A phenylalanine on one helix of the target, a glutathione transferase from Pyrobombus, lay among the aliphatic and acidic side chains that made up the site for a 65-residue, three-helix minibinder. All structures and binding effects described here were predicted by computation, not measured in a laboratory.

Target sequence: MLVADRRKVAQSTAICRYLAKQYDLTGKTDWANLHIDATVDTIHDIRHKIAAFHYEEDEKVKAAKRKAAEETLPFILERLDQQVKENDGYFYDGTLSWADLTFVLCSII

Starting binder: SMFVWIADFFLSHGGKFDSLITHIKKAVNIVLARAKGMNSPDRDEFISNTEDALRDLDRLIKEHQ

Backbone model:
């Protein structure tokens, strides 16, 4: 990850963490937080797979990493799409949560 | 940005991810509205980067219609 991109990630994460705290976007129970955290982990797995090939400078290694991501990411994204559909447009319980903000973060950077 | 790559995967798979695309736009607009009320030195850059990402998403959606 480029230095400028790391700064953008750090700034965006800090703002979204502040918003999450200010608007209480965490789950109300330990069970809710477990589900939200699992969704957050899935979103980060997607980001890591994309970043792995996006920032790779060796073209042969980059092509291999892109191919691996193209074989895996559609399945993960289909599961997240169904989850959002089942939760009235959000990742959890029909309401905005930290999982949704994490998805915004990964989409911006 | 990584947003372009994520959106490209969504759209390249035949629009199977319509709910995620709609969710991204809704969530980003909520985040933008709230960020504009923040008192933070990083606010303006965050808003600019986020608005750029929305513009890119709209462009990609239009290209796959």
């Amino acid at each position: 990850m480029l230095v400028a991109d790391r700064r953008k990630v750090a700034q965006s994460t800090a703002i979204c963490r502040y918003l999450a705290k200010q608007y209480d976007l965490t789950g109300k129970t330990d069970w809710a937080n477990l589900h939200i955290d699992a969704t957050v982990d899935t979103i980060h797995d997607i980001r890591h797979k994309i970043a792995a090939f996006h920032y790779e400078e060796d073209e042969k290694v980059k092509a291999a990493k892109r191919k691996a991501a193209e074989e895996t990411l559609p399945f993960i994204l289909e599961r997240l799409d169904q989850q959002v559909k089942e939760n009235d447009g959000y990742f959890y319980d029909g309401t905005l949560s930290w999982a949704d903000l994490t998805f915004v973060l990964c989409s911006i950077i | 940005s990584m947003f372009v790559w994520i959106a490209d995967f969504f759209l390249s798979h035949g629009g199977k991810f319509d709910s995620l695309i709609t969710h991204i736009k809704k969530a980003v607009n909520i985040v933008l509205a709230r960020a504009k009320g923040m008192n933070s030195p990083d606010r303006d850059e965050f808003i600019s980067n986020t608005e750029d990402a929305l513009r890119d998403l709209d462009r990609l959606i239009k290209e796959h219609q």

That phenylalanine, target F103, met binder F10, L20 and I24. Each variant was built on and compared with the incumbent, the best design up to that point.

In the first variant, F17→K + V31→Y, binder F17 had rested against target L77, E78 and D81, while V31 had grazed target L19, L101 and V104. By the model's reckoning, this was a weaker binder than the starting design, which stayed in place. The variant could not be positioned reliably, so no contacts were available to explain the loss.

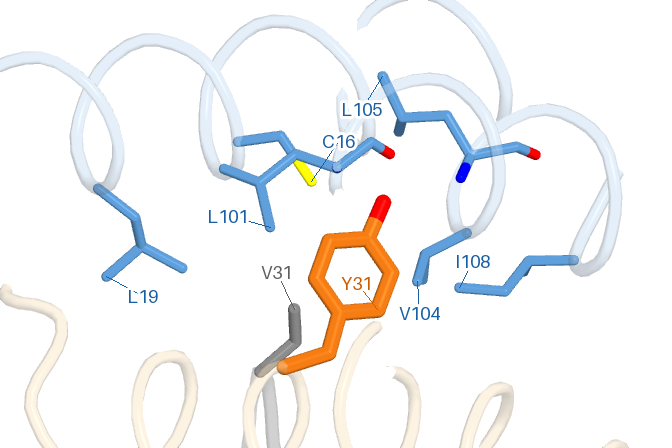
V31→Y overlaid on the earlier pose, with the old side chain gray, the new one orange and target residues, including L19, L101 and V104, blue. These views use one predicted model apiece and draw its polar contacts as dashes; the discussion ignores those that don't recur across predictions.

I24→V shortened a helix 2 side chain that touched target F103 and S107. In this model, the swap appeared to leave binding no better or worse, and it was not kept. Valine still reached F103, suggesting that the contact with S107 mattered little.

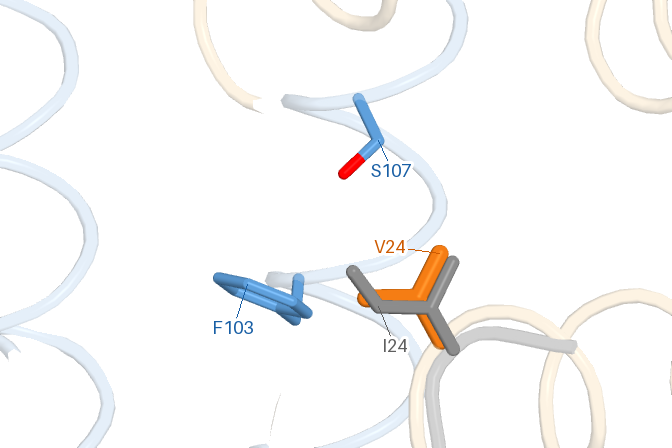
I24→V beside target F103 and S107.

H13→Y + T50→W changed a binder loop residue with no steady partner and a helix 3 residue lying against target I108. Per the model, the pair probably lowered affinity, and it was dropped. No dependable pose emerged, so crowding by the bulky tryptophan remained only a conjecture.

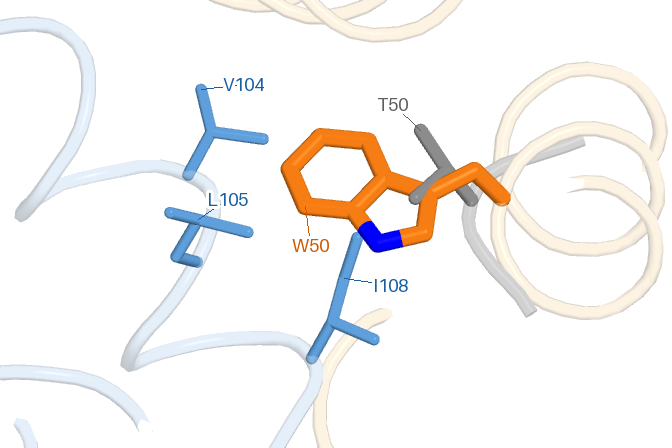
T50→W with target V104, L105 and I108.

A27→M + R34→M altered helix 2, where A27 had only brushed target V104 and R34 had lain against target L19 and Y23. Computed binding was much tighter, and this variant became the incumbent. Binder M27 reached target L96, D100, L101 and V104, while M34 kept the arginine's partners. The first methionine plausibly filled vacant space and the second matched a nonpolar patch without bringing a charge, but neither was tested alone.

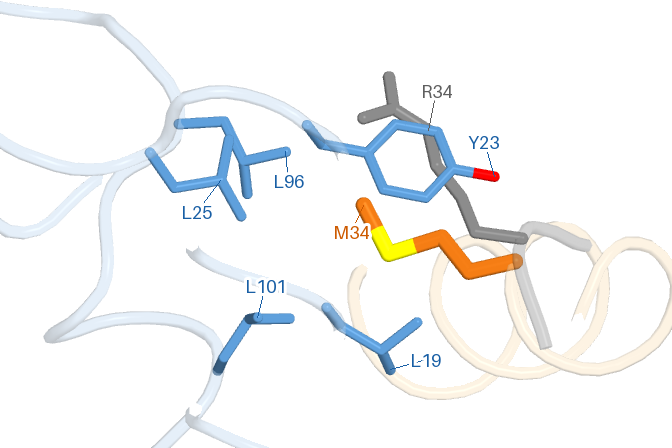
R34→M among target L19, Y23, L25, L96 and L101.

L20→W + M27→Y put aromatic rings at two helix 2 positions. L20 had nestled among target L77, L80, D81, F91 and F103, and M27 among target L96, D100, L101 and V104. With these swaps the target was predicted to be held far more weakly, and the incumbent stood. W20 lost L80 and F91, while Y27 left L96 and L101 and hydrogen-bonded to target G89, Y90 and D100. One or both rings may have fitted poorly where aliphatic chains had settled.

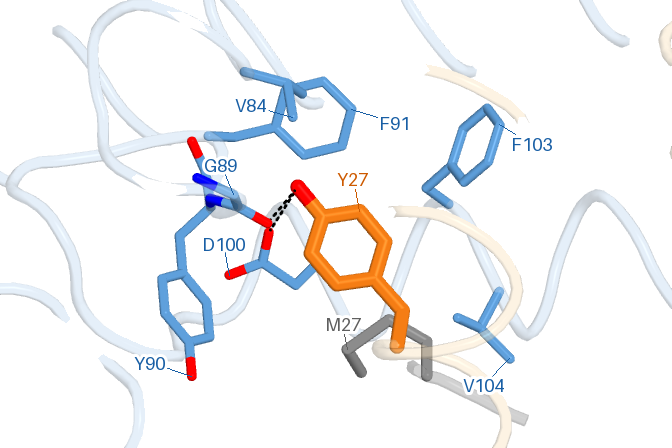
M27→Y with target G89, Y90, D100 and V104.

F3→Y + F17→R replaced binder rings that touched target S107 and I108, and target L77 and E78, respectively. The modelled result was a loss of binding, so neither swap was kept. Y3 hydrogen-bonded to target K8 and R17 to the backbone of target P74, but the salt bridge from binder K16 to target E78 disappeared. The new polar bonds apparently did not repay the lost packing and charge pairing.

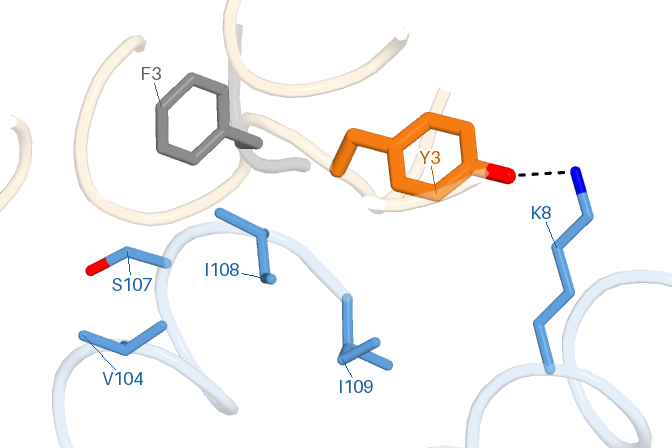
F3→Y near target K8, S107 and I108.

In S1→A + S19→D, binder S1 had skimmed target H54, while S19 had touched target D81, V84 and K85 and bonded to D81 through its backbone. The model rated this a far weaker binder than the incumbent, and it was discarded. A1 made only glancing contacts. D19 kept the backbone bond but brought its carboxylate close to that of D81, making repulsion a likely, though unisolated, cause.

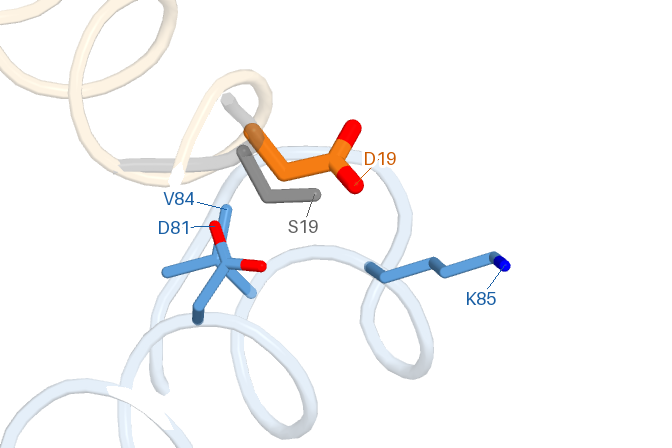
S19→D beside target D81, V84 and K85.

W5→F + H23→Y involved helices 1 and 2 of the binder. W5 had covered target I50, F53 and R66, and H23 had sat against target V84, F91 and F103 while hydrogen-bonding to D100. In the model, the pair appeared to make binding worse, and it was set aside. F5 scarcely reached I50, whereas Y23 kept the bond to D100, although binder L20 lost target F103. Reduced coverage at position 5 or extra bulk at 23 could have been responsible.

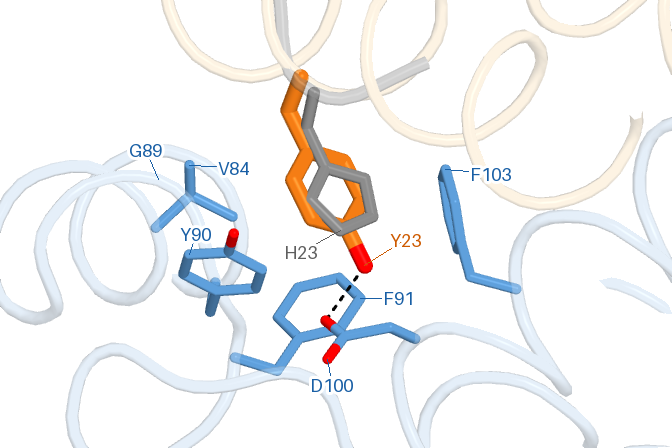
H23→Y among target V84, Y90, F91, D100 and F103.

M2→N + K16→L replaced a binder methionine lying along target R47, I50, A51 and H54, and the lysine paired with target E78. According to the model, affinity probably fell, and the incumbent remained. N2 hydrogen-bonded to target D5 instead, and L16 merely grazed target D81. Losing the nonpolar anchor, the salt bridge or both could account for the decline.

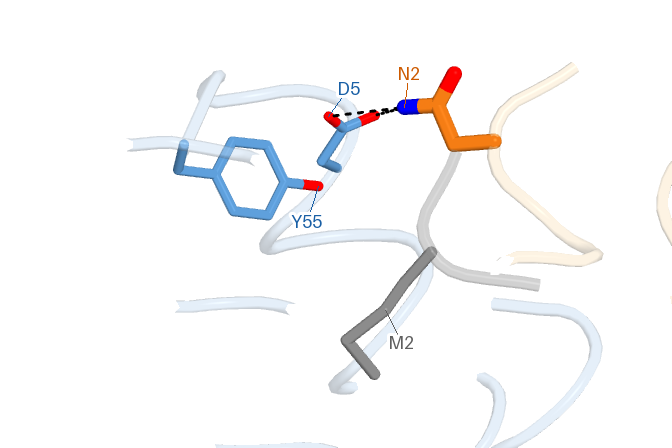
M2→N with target D5 and Y55, the old binder overlaid on the new pose.

F9→M removed a helix 1 ring that leaned on target L77. The computation gave much weaker binding, so phenylalanine stayed. M9 touched target P74 instead, while binder I6 lost target I50 and binder F10 lost L77. Because the swap stood alone, it suggested that the rigid ring helped seat the whole helix.

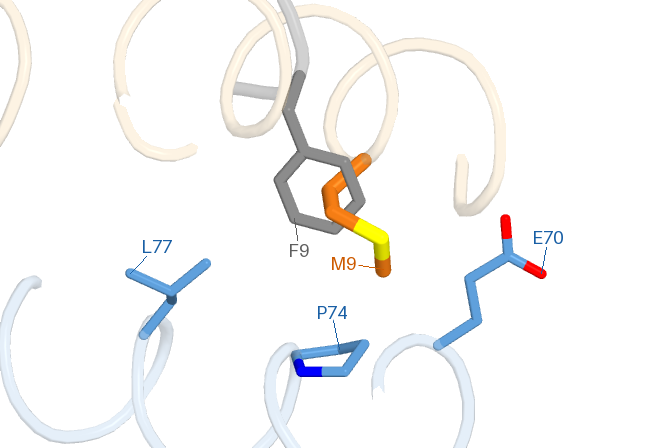
F9→M with target E70, P74 and L77.

H23→F + A53→S changed the binder histidine bonded to target D100 and a helix 3 alanine touching target I108. The target was expected to be held more weakly, and the swaps were not adopted. F23 occupied much the same place but could not hydrogen-bond, and S53 barely met I108. As with Y23, binder L20 lost target F103, hinting that a larger ring at 23 disturbed its neighbour whether or not the bond survived.

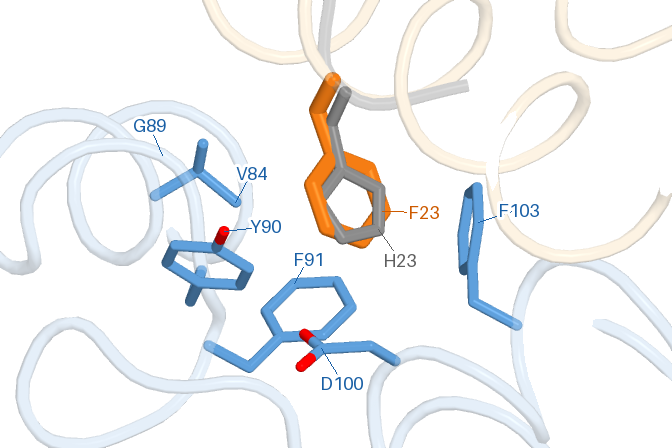
H23→F among target V84, Y90, F91, D100 and F103.

V28→L lengthened a helix 2 side chain that only brushed target V104 and I108. The predicted result was an improvement in binding, and the variant became the incumbent. Leucine settled against both residues, its extra carbon probably closing a gap between nonpolar surfaces.

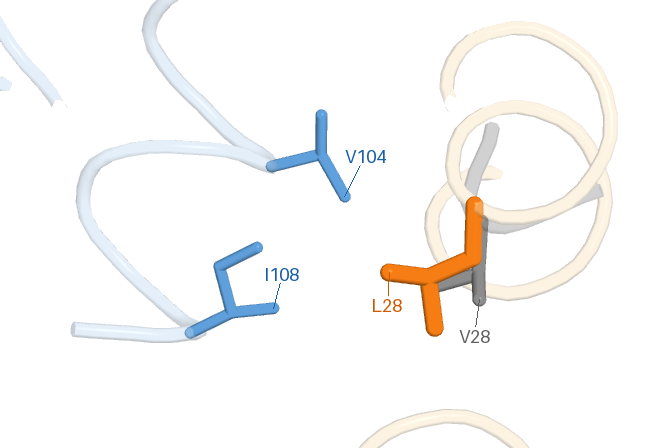
V28→L beside target V104 and I108.

L28→A then put a methyl group in place of the leucine resting on target V104 and I108. By the model's estimate, this was a far weaker binder, and leucine was retained. Alanine hardly reached either residue. The order of leucine over valine, with alanine well below leucine, supported a need for nonpolar reach here.

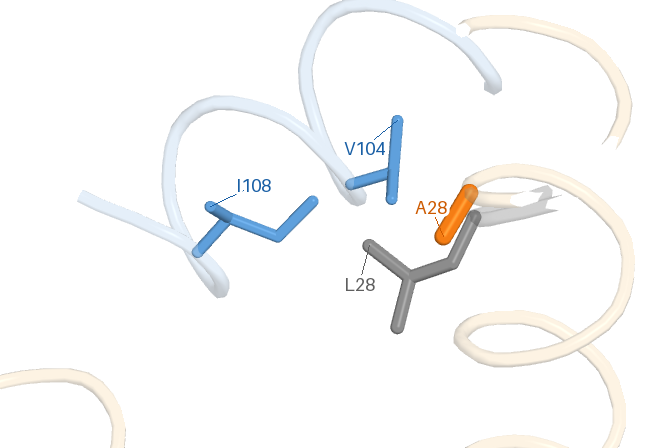
L28→A beside target V104 and I108.

In F17→Y + S19→A, binder F17 had contacted target P74, L77 and E78, and the backbone of S19 had bonded to target D81. Modelled binding appeared neither better nor worse, and the incumbent was unchanged. Y17 still covered L77 and E78, while A19 kept the backbone bond and touched target V84 and K85. An aromatic ring at 17 and a small neutral residue at 19 seemed sufficient.

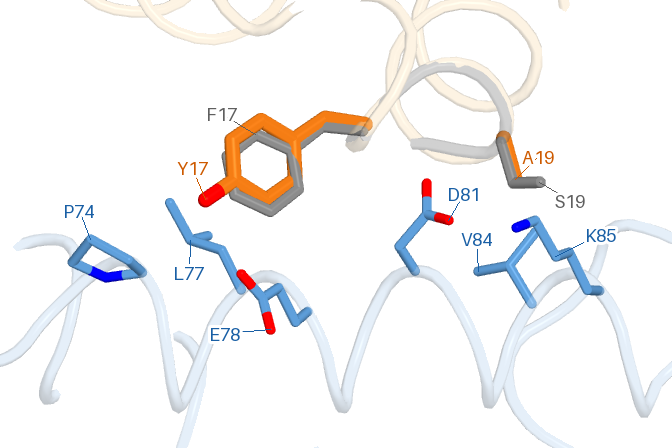
F17→Y + S19→A with target P74, L77, E78, D81, V84 and K85.

I6→L + F46→L changed a helix 1 residue touching target I50 and a helix 3 ring lying on target I15 and L105. Per the model, the pair probably boosted affinity, and both swaps were carried forward. Each leucine made only light contacts, so local packing did not explain the gain. A small resettling may have helped, since binder W5 gained target L73, M27 gained target L101 and D42 gained target I15.

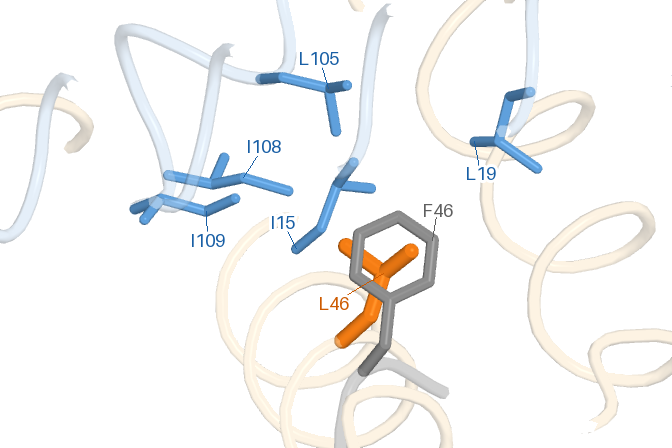
F46→L with target I15, L19, L105, I108 and I109.

N39→D added a charge at a binder loop position that skimmed target Y18. Computed binding was essentially unaltered, and asparagine stayed. Aspartate made the same faint contact, presumably too peripheral for its charge to matter.

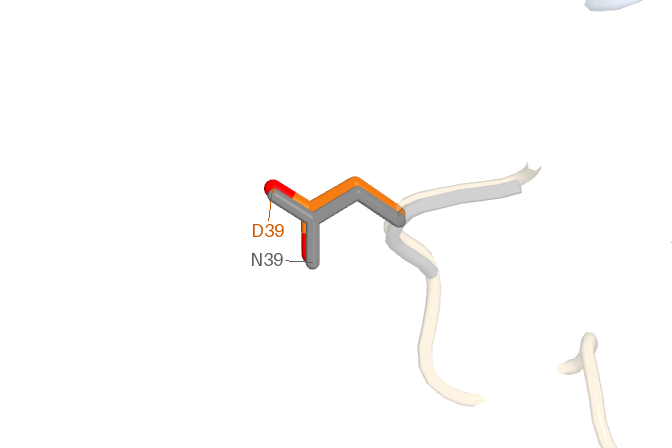
N39→D, with no target residue near enough to be drawn.

F10→E + L20→N made two nonpolar binder positions polar. F10 had touched target L77 and F103, and L20 had touched those as well as L80, D81 and F91. The target was predicted to be held about equally tightly, and the incumbent stood. E10 still lay against L77, while N20 hydrogen-bonded to the backbone of L77 and D81. These bonds, with new packing by binder W5 and L6, may have offset the lost nonpolar contact.

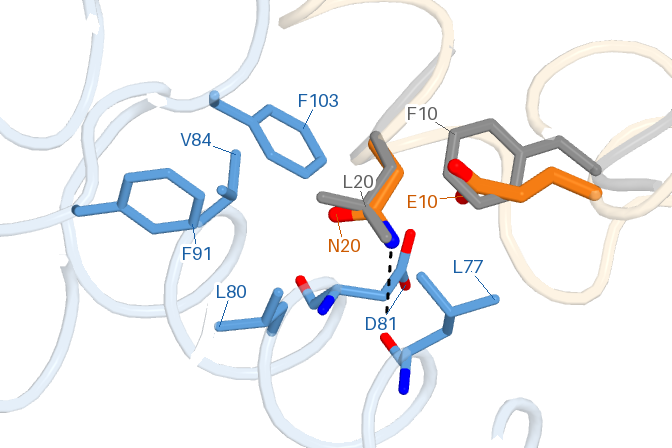
F10→E + L20→N with target L77, L80, D81, F91 and F103.

D18→V removed a helix 2 carboxylate that lightly touched target D81. The modelled result was no appreciable change in binding, and the swap was not kept. Valine was just as marginal a partner for D81, suggesting that position 18, unlike 19, lay too far out for charge to count.

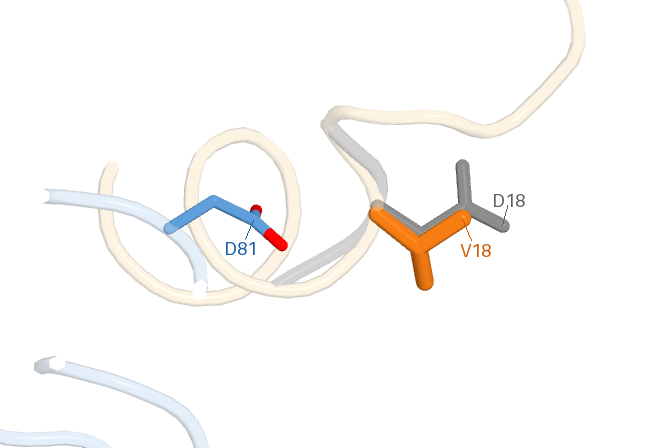
D18→V near target D81.

The best design overall therefore carried I6→L + A27→M + V28→L + R34→M + F46→L. It had a confidently modelled interface and was predicted to bind far better than the starting design.

Final binder: SMFVWLADFFLSHGGKFDSLITHIKKMLNIVLAMAKGMNSPDRDELISNTEDALRDLDRLIKEHQ

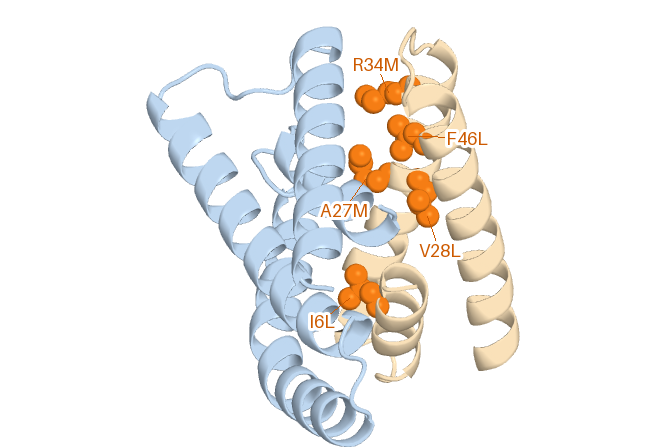
The final complex, with the target pale blue, the binder pale orange and the side chains that differ from the start as orange spheres.

Taken together, the predictions favored well-sized nonpolar side chains along binder helices 1 and 2. Single swaps gave the clearest evidence, for phenylalanine at 9 against target L77 and for leucine at 28 against target V104 and I108. Paired swaps supported methionines at 27, near target L96 and L101, and at 34, on target L19 and Y23, along with leucines at 6 and 46. With the same uncertainty over individual credit, they favored keeping binder M2 and W5 over target I50, F3 by target I108, and an aromatic ring at 17. The preferred polar contacts joined binder K16 to target E78, H23 to target D100, and the backbone at 19 and 20 to target D81.

The predictions disfavored methionine at binder position 9 and alanine at 28. They also went against variants with an acid at 19 beside target D81, a basic residue at 17, or larger rings at 20, 23, 27 or 50. Positions 18, 24 and 39 tolerated the swaps tried, as did 10 and 20 when made polar together, but added hydrogen bonds were no assurance of better predicted binding where packing was given up.